Designing a nanobody against TusB

The target is TusB, a subunit of a sulfurtransferase complex from Kushneria, and the binder is a nanobody.

Target sequence: MMADTIQLPAISSGATLHLLNRATHAHGTWEEMMRALGEQDPVLLIEDGVTSLIRPPKALMALGERLYVLEEDLQARGVTSLLFEIGAQRIDMQGFVLLTERCERIISWF

Starting nanobody: EVQLVESGGGVVQPGGSLRLSCVASRIPFSSSTYAWYRQTPGNQRDWLATILGGSSPYYADSVKGRFTVSRDNAKNTVYLQMNSLRPEDTALYYCRDHGSGYWGQGTLVTVSS

Predicted starting complex, target first:
Amino acid sequence: MMADTIQLPAISSGATLHLLNRATHAHGTWEEMMRALGEQDPVLLIEDGVTSLIRPPKALMALGERLYVLEEDLQARGVTSLLFEIGAQRIDMQGFVLLTERCERIISWF
Amino acid sequence: EVQLVESGGGVVQPGGSLRLSCVASRIPFSSSTYAWYRQTPGNQRDWLATILGGSSPYYADSVKGRFTVSRDNAKNTVYLQMNSLRPEDTALYYCRDHGSGYWGQGTLVTVSS
């Protein structure tokens, strides 16, 4: 019964946090986010955006350690076990708050 | 330039309720993420709640169930409904626009008998 918060890597002080609320097949929103995405910017999947991990586009997987997913939303949608091997960093609400505080800007894509 | 004006603070007895408002001037409001924080003297600001551009709310455990964040895009306003207030909720309450990084000046909430 151990619940560990994922240790956040160093975040650039000028980074923008991109919150993706929609699955990546909502192409307009996804394309707009990718055009705005800086090289150091983290992406956090929330709400229905977590379903993007079921069949993730290659560009999403290429984010590597910059890709985060909110554990609460994974559990709510029953996709936790299918997504374990993807390498996206799972965070809880404490991790969410840390991301929002470390990033200079937050943009929500919905 | 972005200006944030908080209001609705005041003195209330324990168990009471208050509704805070944060009016945002300058665009864009509907795509921006807003958060409420509070600060007591001598301490850092504590995150309370965040409402996303799509109106999805997220809460700190300390206020979940008692506080509700909402937004009205037609009025460029973010609200914080605070119920079941306790003396430890006494603080200066701030609204923050994460799109611009700007903070408001705060509105004082005092919970005492």

The target site includes helix residues E72, D73, M93, F96, V97 and E101, strand residues L19, L70, I106 and S108, and loop residues N21, E47 and F110. Everything said here about structure and binding is computed, not measured. Numbering is sequential along each chain rather than by an antibody scheme. Substitutions are always in the binder, and each mutant is built on and compared with the working design, the best so far.

What does P57T + Y58L do to the starting design? In CDR2, P57 has no steady target contact, while Y58 hydrogen-bonds to target E47 and D73 and rests against L70, M93 and F96.

Result: The modelled interface deteriorates, and no reliable pose emerges. Leucine may be a poor replacement for the broad ring and its hydroxyl, though losing the rigid proline could also matter.

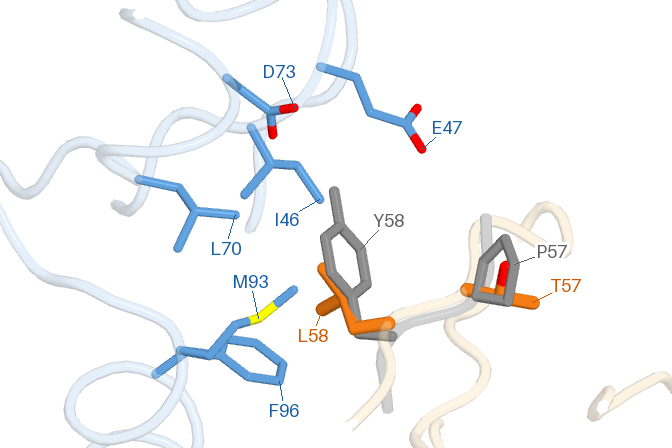
P57T + Y58L near target E47, L70, D73, M93 and F96, with old side chains gray, new ones orange and target residues blue. Throughout, dashed lines are the polar contacts of just the one model drawn; a bond that most other predictions lack is treated as absent in the text.

How does L52I + Y58I fare? L52 lies against target L19, and Y58 has the same polar and nonpolar partners as before.

Result: Predicted affinity decreases, and the binder cannot be placed with confidence. Both isoleucines branch close to the backbone, which may fit poorly at either position.

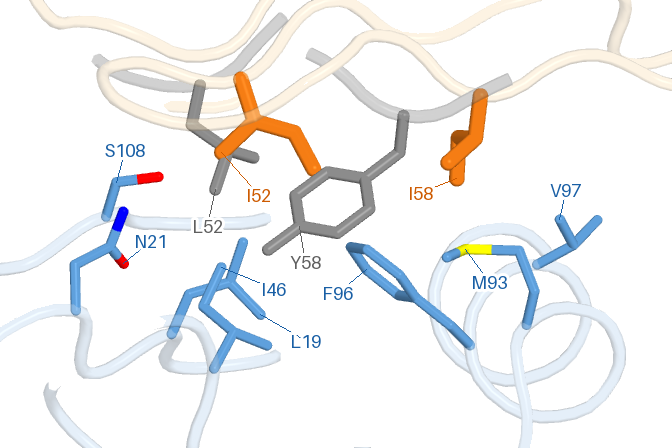
L52I + Y58I near target L19, I46, M93 and F96.

What follows from T33V + Y59K? T33 in CDR1 contacts target I106, and Y59 in CDR2 only grazes M93.

Result: The pair is predicted to strengthen binding greatly, and it becomes the working design. V33 still meets I106, while K59 has no steady partner. Binder S31 gains a backbone hydrogen bond with target S108, which L52 now contacts too, and Y58 loses its bond to E47. Trading a hydroxyl for a methyl plausibly suits the nonpolar I106, but neither substitution is tested alone.

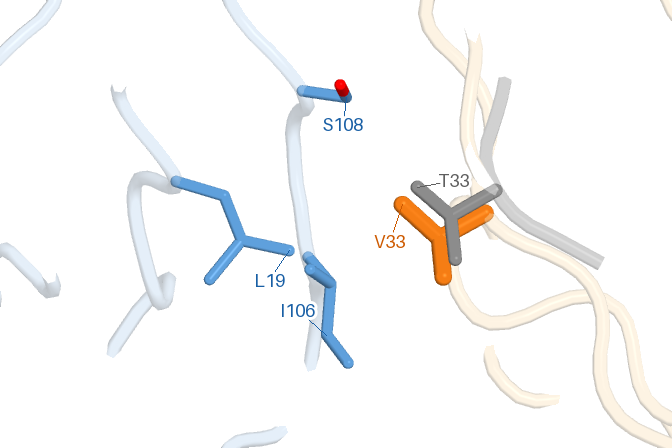
T33V near target L19, I106 and S108.

What is the effect of G54T + S56R? The G54 backbone hydrogen-bonds to target N21, and S56 now just brushes E47.

Result: This mutant is expected to reduce affinity. R56 forms salt bridges with target E47, E72 and D73, T54 meets F110, and binder S55 takes over bonding to N21. However, the bonds from binder S31 to S108 and from Y58 to D73 disappear. Threonine may distort a turn that needs glycine's flexibility, outweighing the charge pairing.

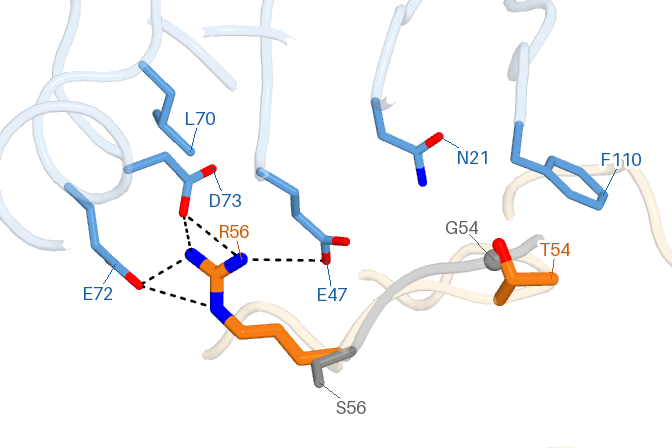
G54T + S56R near target N21, E47, E72, D73 and F110.

What happens with G53R + R96G? G53 lightly touches target N21, S108 and F110, and R96 in CDR3 skims target E101.

Result: The change is predicted to destabilize the complex. R53 leans on F110, G96 has no steady contact, and binder S31 and L52 both lose hold of target S108. A bulky arginine may displace its neighbours, or the positive charge near target E101 may be missed.

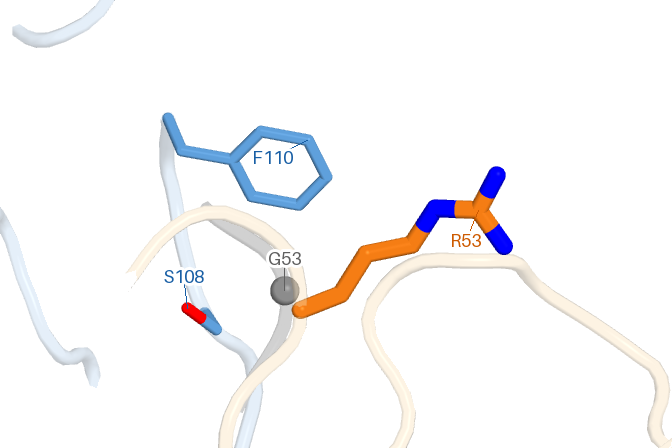
G53R near target S108 and F110.

How does the model respond to G54T + Y58F? G54 bonds to target N21 through its backbone, while Y58 covers L70, M93 and F96 and hydrogen-bonds to D73.

Result: Predicted affinity decreases sharply, with no dependable pose. Phenylalanine keeps the ring but lacks the hydroxyl, a loss that may compound strain from threonine in the turn.

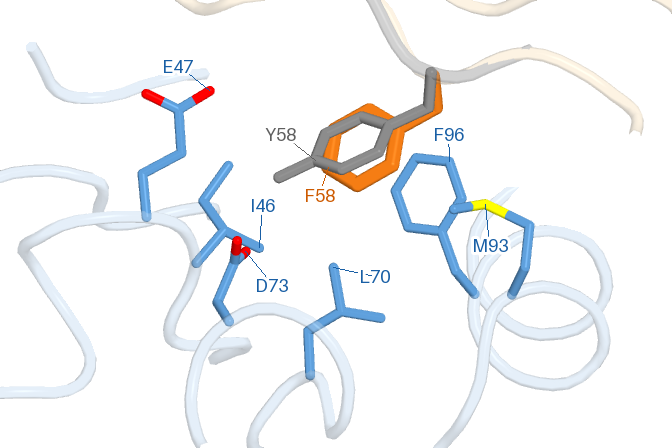
Y58F near target E47, L70, D73, M93 and F96.

What about T50A + Y58V? T50 sits against target F96, which Y58 also contacts along with L70, M93 and D73.

Result: The modelled interface deteriorates severely, leaving the binder's position uncertain. Shrinking both side chains probably leaves the nonpolar patch around F96 poorly covered.

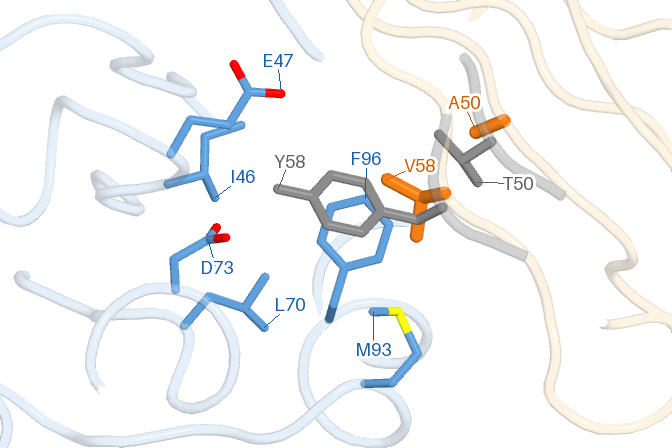
T50A + Y58V near target L70, D73, M93 and F96.

Where does V33I + S55T lead? V33 rests on target I106, and S55 lies against E47.

Result: These substitutions are predicted to weaken binding greatly, and no convincing pose is found. Each adds only a methyl group, so space may be tight at one or both positions.

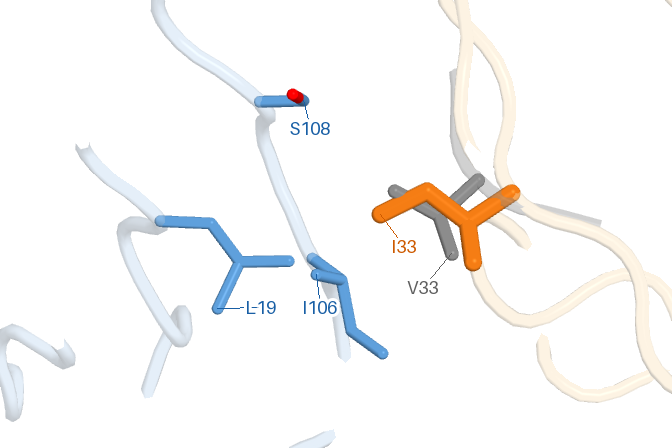
V33I near target L19, I106 and S108.

What does V33F + S55D do at the same positions, next to target I106 and E47?

Result: A large decrease in affinity is predicted, again without a trustworthy pose. The ring may be too big for the space beside I106, and aspartate would be expected to repel E47.

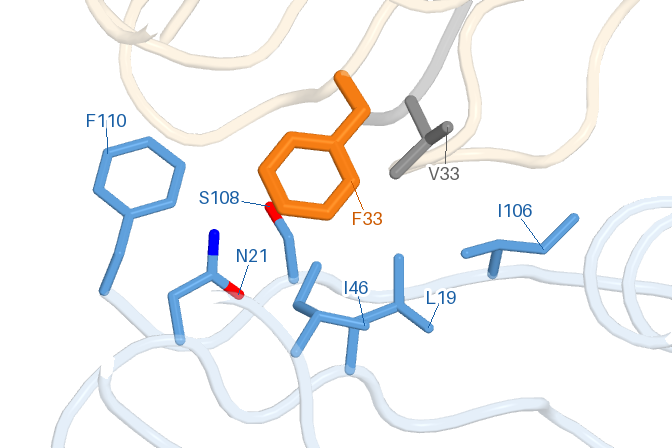
V33F near target L19, I106, S108 and F110.

How does G53P + S56R + S100T compare? G53 grazes target N21, S108 and F110, S56 grazes E47, and S100 in CDR3 has no steady partner.

Result: The modelled interface improves, and all three enter the working design. P53 settles against target S108 and F110. R56 makes salt bridges with E47, E72 and D73 and a backbone hydrogen bond to E47, while binder T100 remains unengaged. Binder S55 now bonds to target E47 and framework Y37 reaches target E101, although S31 and L52 lose their contacts with S108. Arginine's match to the acidic cluster is a likely contributor, which suggests that G54T was the liability in their earlier pairing.

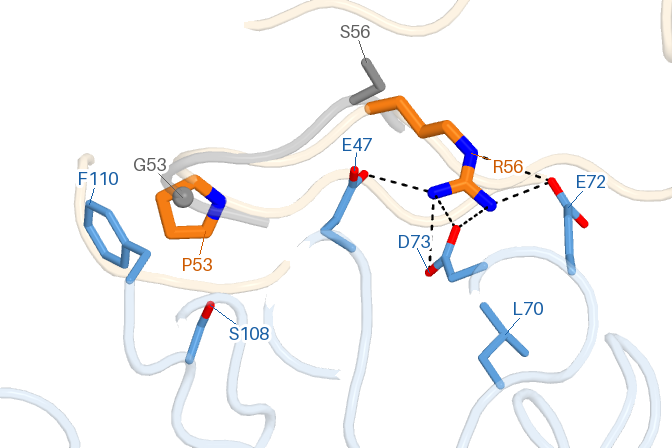
G53P + S56R near target E47, E72, D73, S108 and F110.

What comes of Y58R + R96Q + G101E? Y58 lies on target L70, M93 and F96. In CDR3, R96 just reaches target T100 and E101, and G101 brushes target E104.

Result: The mutant is predicted to destabilize the complex badly, and its placement is unresolved. Arginine would put a charge on a nonpolar patch, while the other substitutions make CDR3 more negative beside target glutamates. Any of these could contribute.

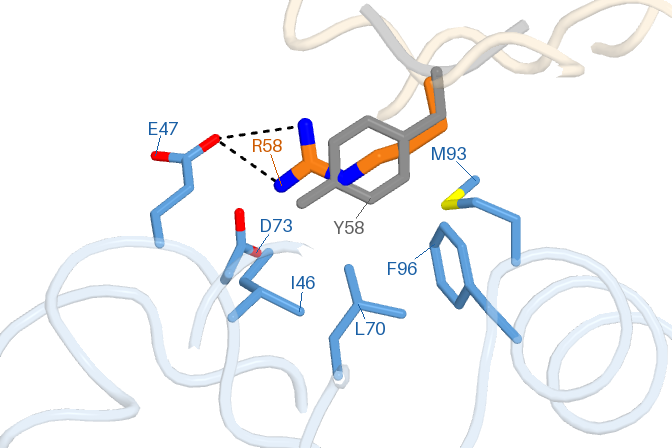
Y58R near target L70, D73, M93 and F96.

What is the outcome of S31E + P53N? S31 now lacks a steady target contact, and P53 presses against target S108 and F110.

Result: The pair is expected to enhance affinity and is carried into the working design. E31 lightly touches target S108, N53 keeps the F110 contact, and binder L52 eases away from target L19. These contacts do not explain the gain, though asparagine may let the loop adopt a shape that proline restricts.

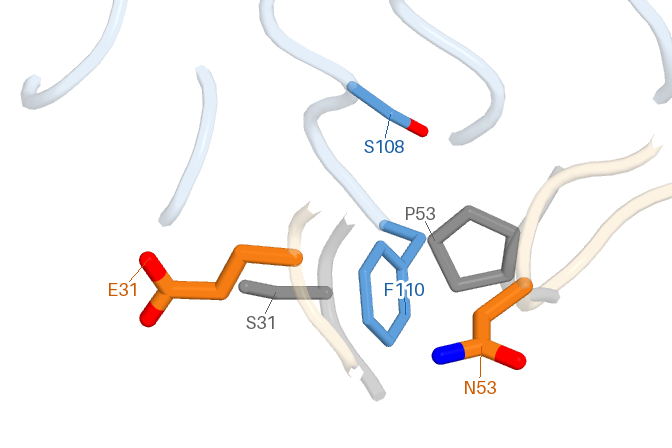
S31E + P53N near target S108 and F110.

How does N53P + G54T perform? N53 contacts target F110, and the G54 backbone bonds to N21.

Result: Predicted affinity decreases substantially. P53 meets target S108 and F110, and T54 also meets F110. Binder S55 loses its hold on target E47, and R56 lies against E47 but loses its backbone bond to it. Two adjacent, more constrained residues probably pull the turn out of position.

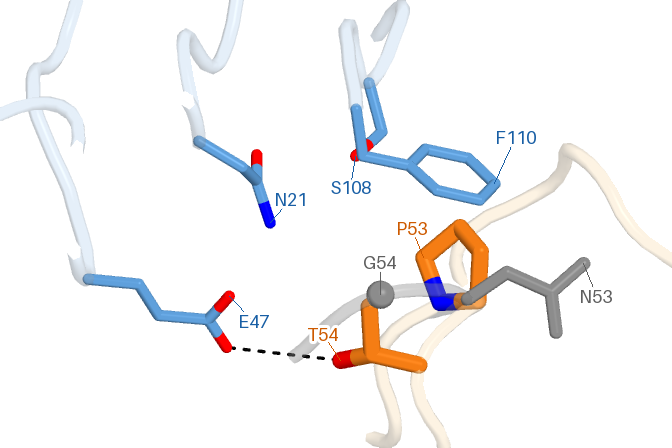
N53P + G54T near target N21, E47, S108 and F110.

What does L52R + S55R + R56V produce? L52 skims target L19, I46 and S108, S55 hydrogen-bonds to E47, and R56 pairs with E47, E72 and D73.

Result: The combination is predicted to weaken binding, and the binder adopts a different pose. R52 and R55 both form salt bridges with the acidic cluster, R52 also contacts target I46 and M93, and V56 has no steady partner. R55 sits near the like-charged target R77. That repulsion and the shifted pose may cancel the benefit of extra charge pairing.

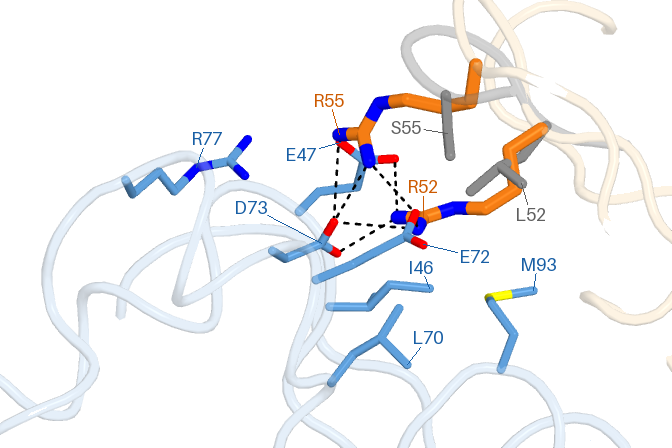
L52R + S55R near target E47, E72, D73, R77 and M93, with the old binder laid onto the new pose.

What happens with N53P + Y58F? N53 rests against target F110, and Y58 against L70, M93 and F96.

Result: The modelled interface deteriorates. F58 keeps the tyrosine's nonpolar partners, and P53 contacts target S108 and F110. Although R56 moves against E47, binder G54 loses its bond to N21 and S55 lets go of E47. The losses lie in the turn, suggesting proline is involved, but the missing hydroxyl cannot be excluded.

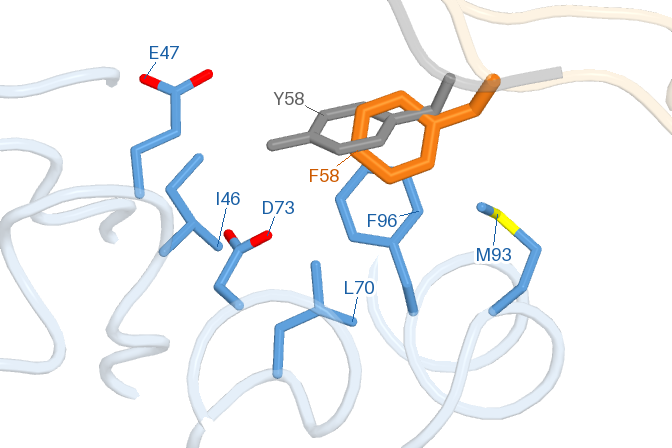
Y58F near target L70, D73, M93 and F96.

How does N53P + S55G fare? N53 touches target F110, while S55 lies against E47 and hydrogen-bonds to it.

Result: This mutant is expected to reduce affinity greatly. P53 again reaches target S108 and F110, but G55 has no steady contact, and the backbone bonds from binder G54 to N21 and from R56 to E47 vanish. Losing the serine hydroxyl while restoring proline probably loosens the turn's grip.

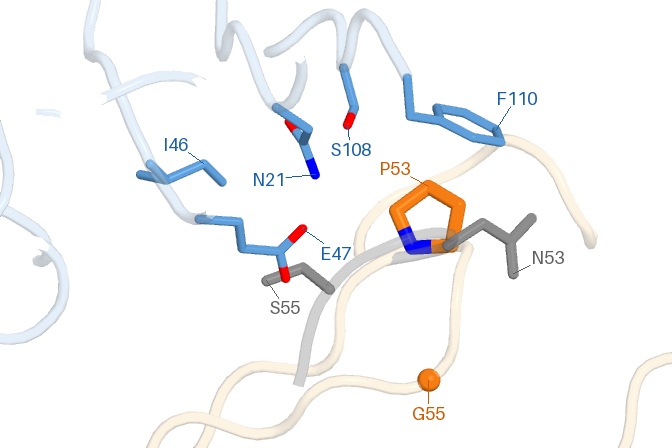
N53P + S55G near target N21, E47, S108 and F110.

The best design overall carries S31E + T33V + G53N + S56R + Y59K + S100T. Its predicted affinity is far above that of the starting nanobody, and its modelled interface is moderately confident.

Final nanobody: EVQLVESGGGVVQPGGSLRLSCVASRIPFSESVYAWYRQTPGNQRDWLATILNGSRPYKADSVKGRFTVSRDNAKNTVYLQMNSLRPEDTALYYCRDHGTGYWGQGTLVTVSS

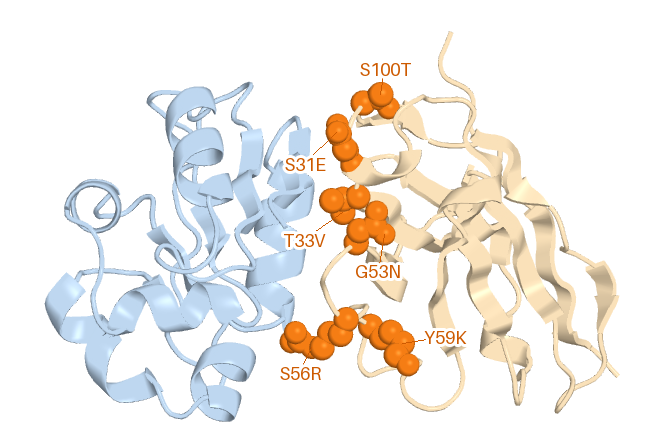
The whole final complex, with the target pale blue, the binder pale orange and side chains that differ from the start as orange spheres.

Since substitutions always come in groups, preferences at single positions are inferences. The predictions favor covering the target's nonpolar L70, M93, F96 and V97 with an aromatic Y58, supported by binder T50 and W47. They favor a compact, nonpolar V33 against target I106, whose backbone also bonds with that of binder H98, while binder Y37 hydrogen-bonds to target E101.

For the target's acidic E47, E72 and D73, the predictions favor arginine at binder position 56, with a small hydrogen-bonding serine at 55. The turn leading there does best with N53 against target F110 and G54 bonded to target N21. They disfavor mutants that replace the Y58 ring, enlarge V33, put threonine at 54, restore proline in place of N53, or make position 55 bulkier, charged or bare.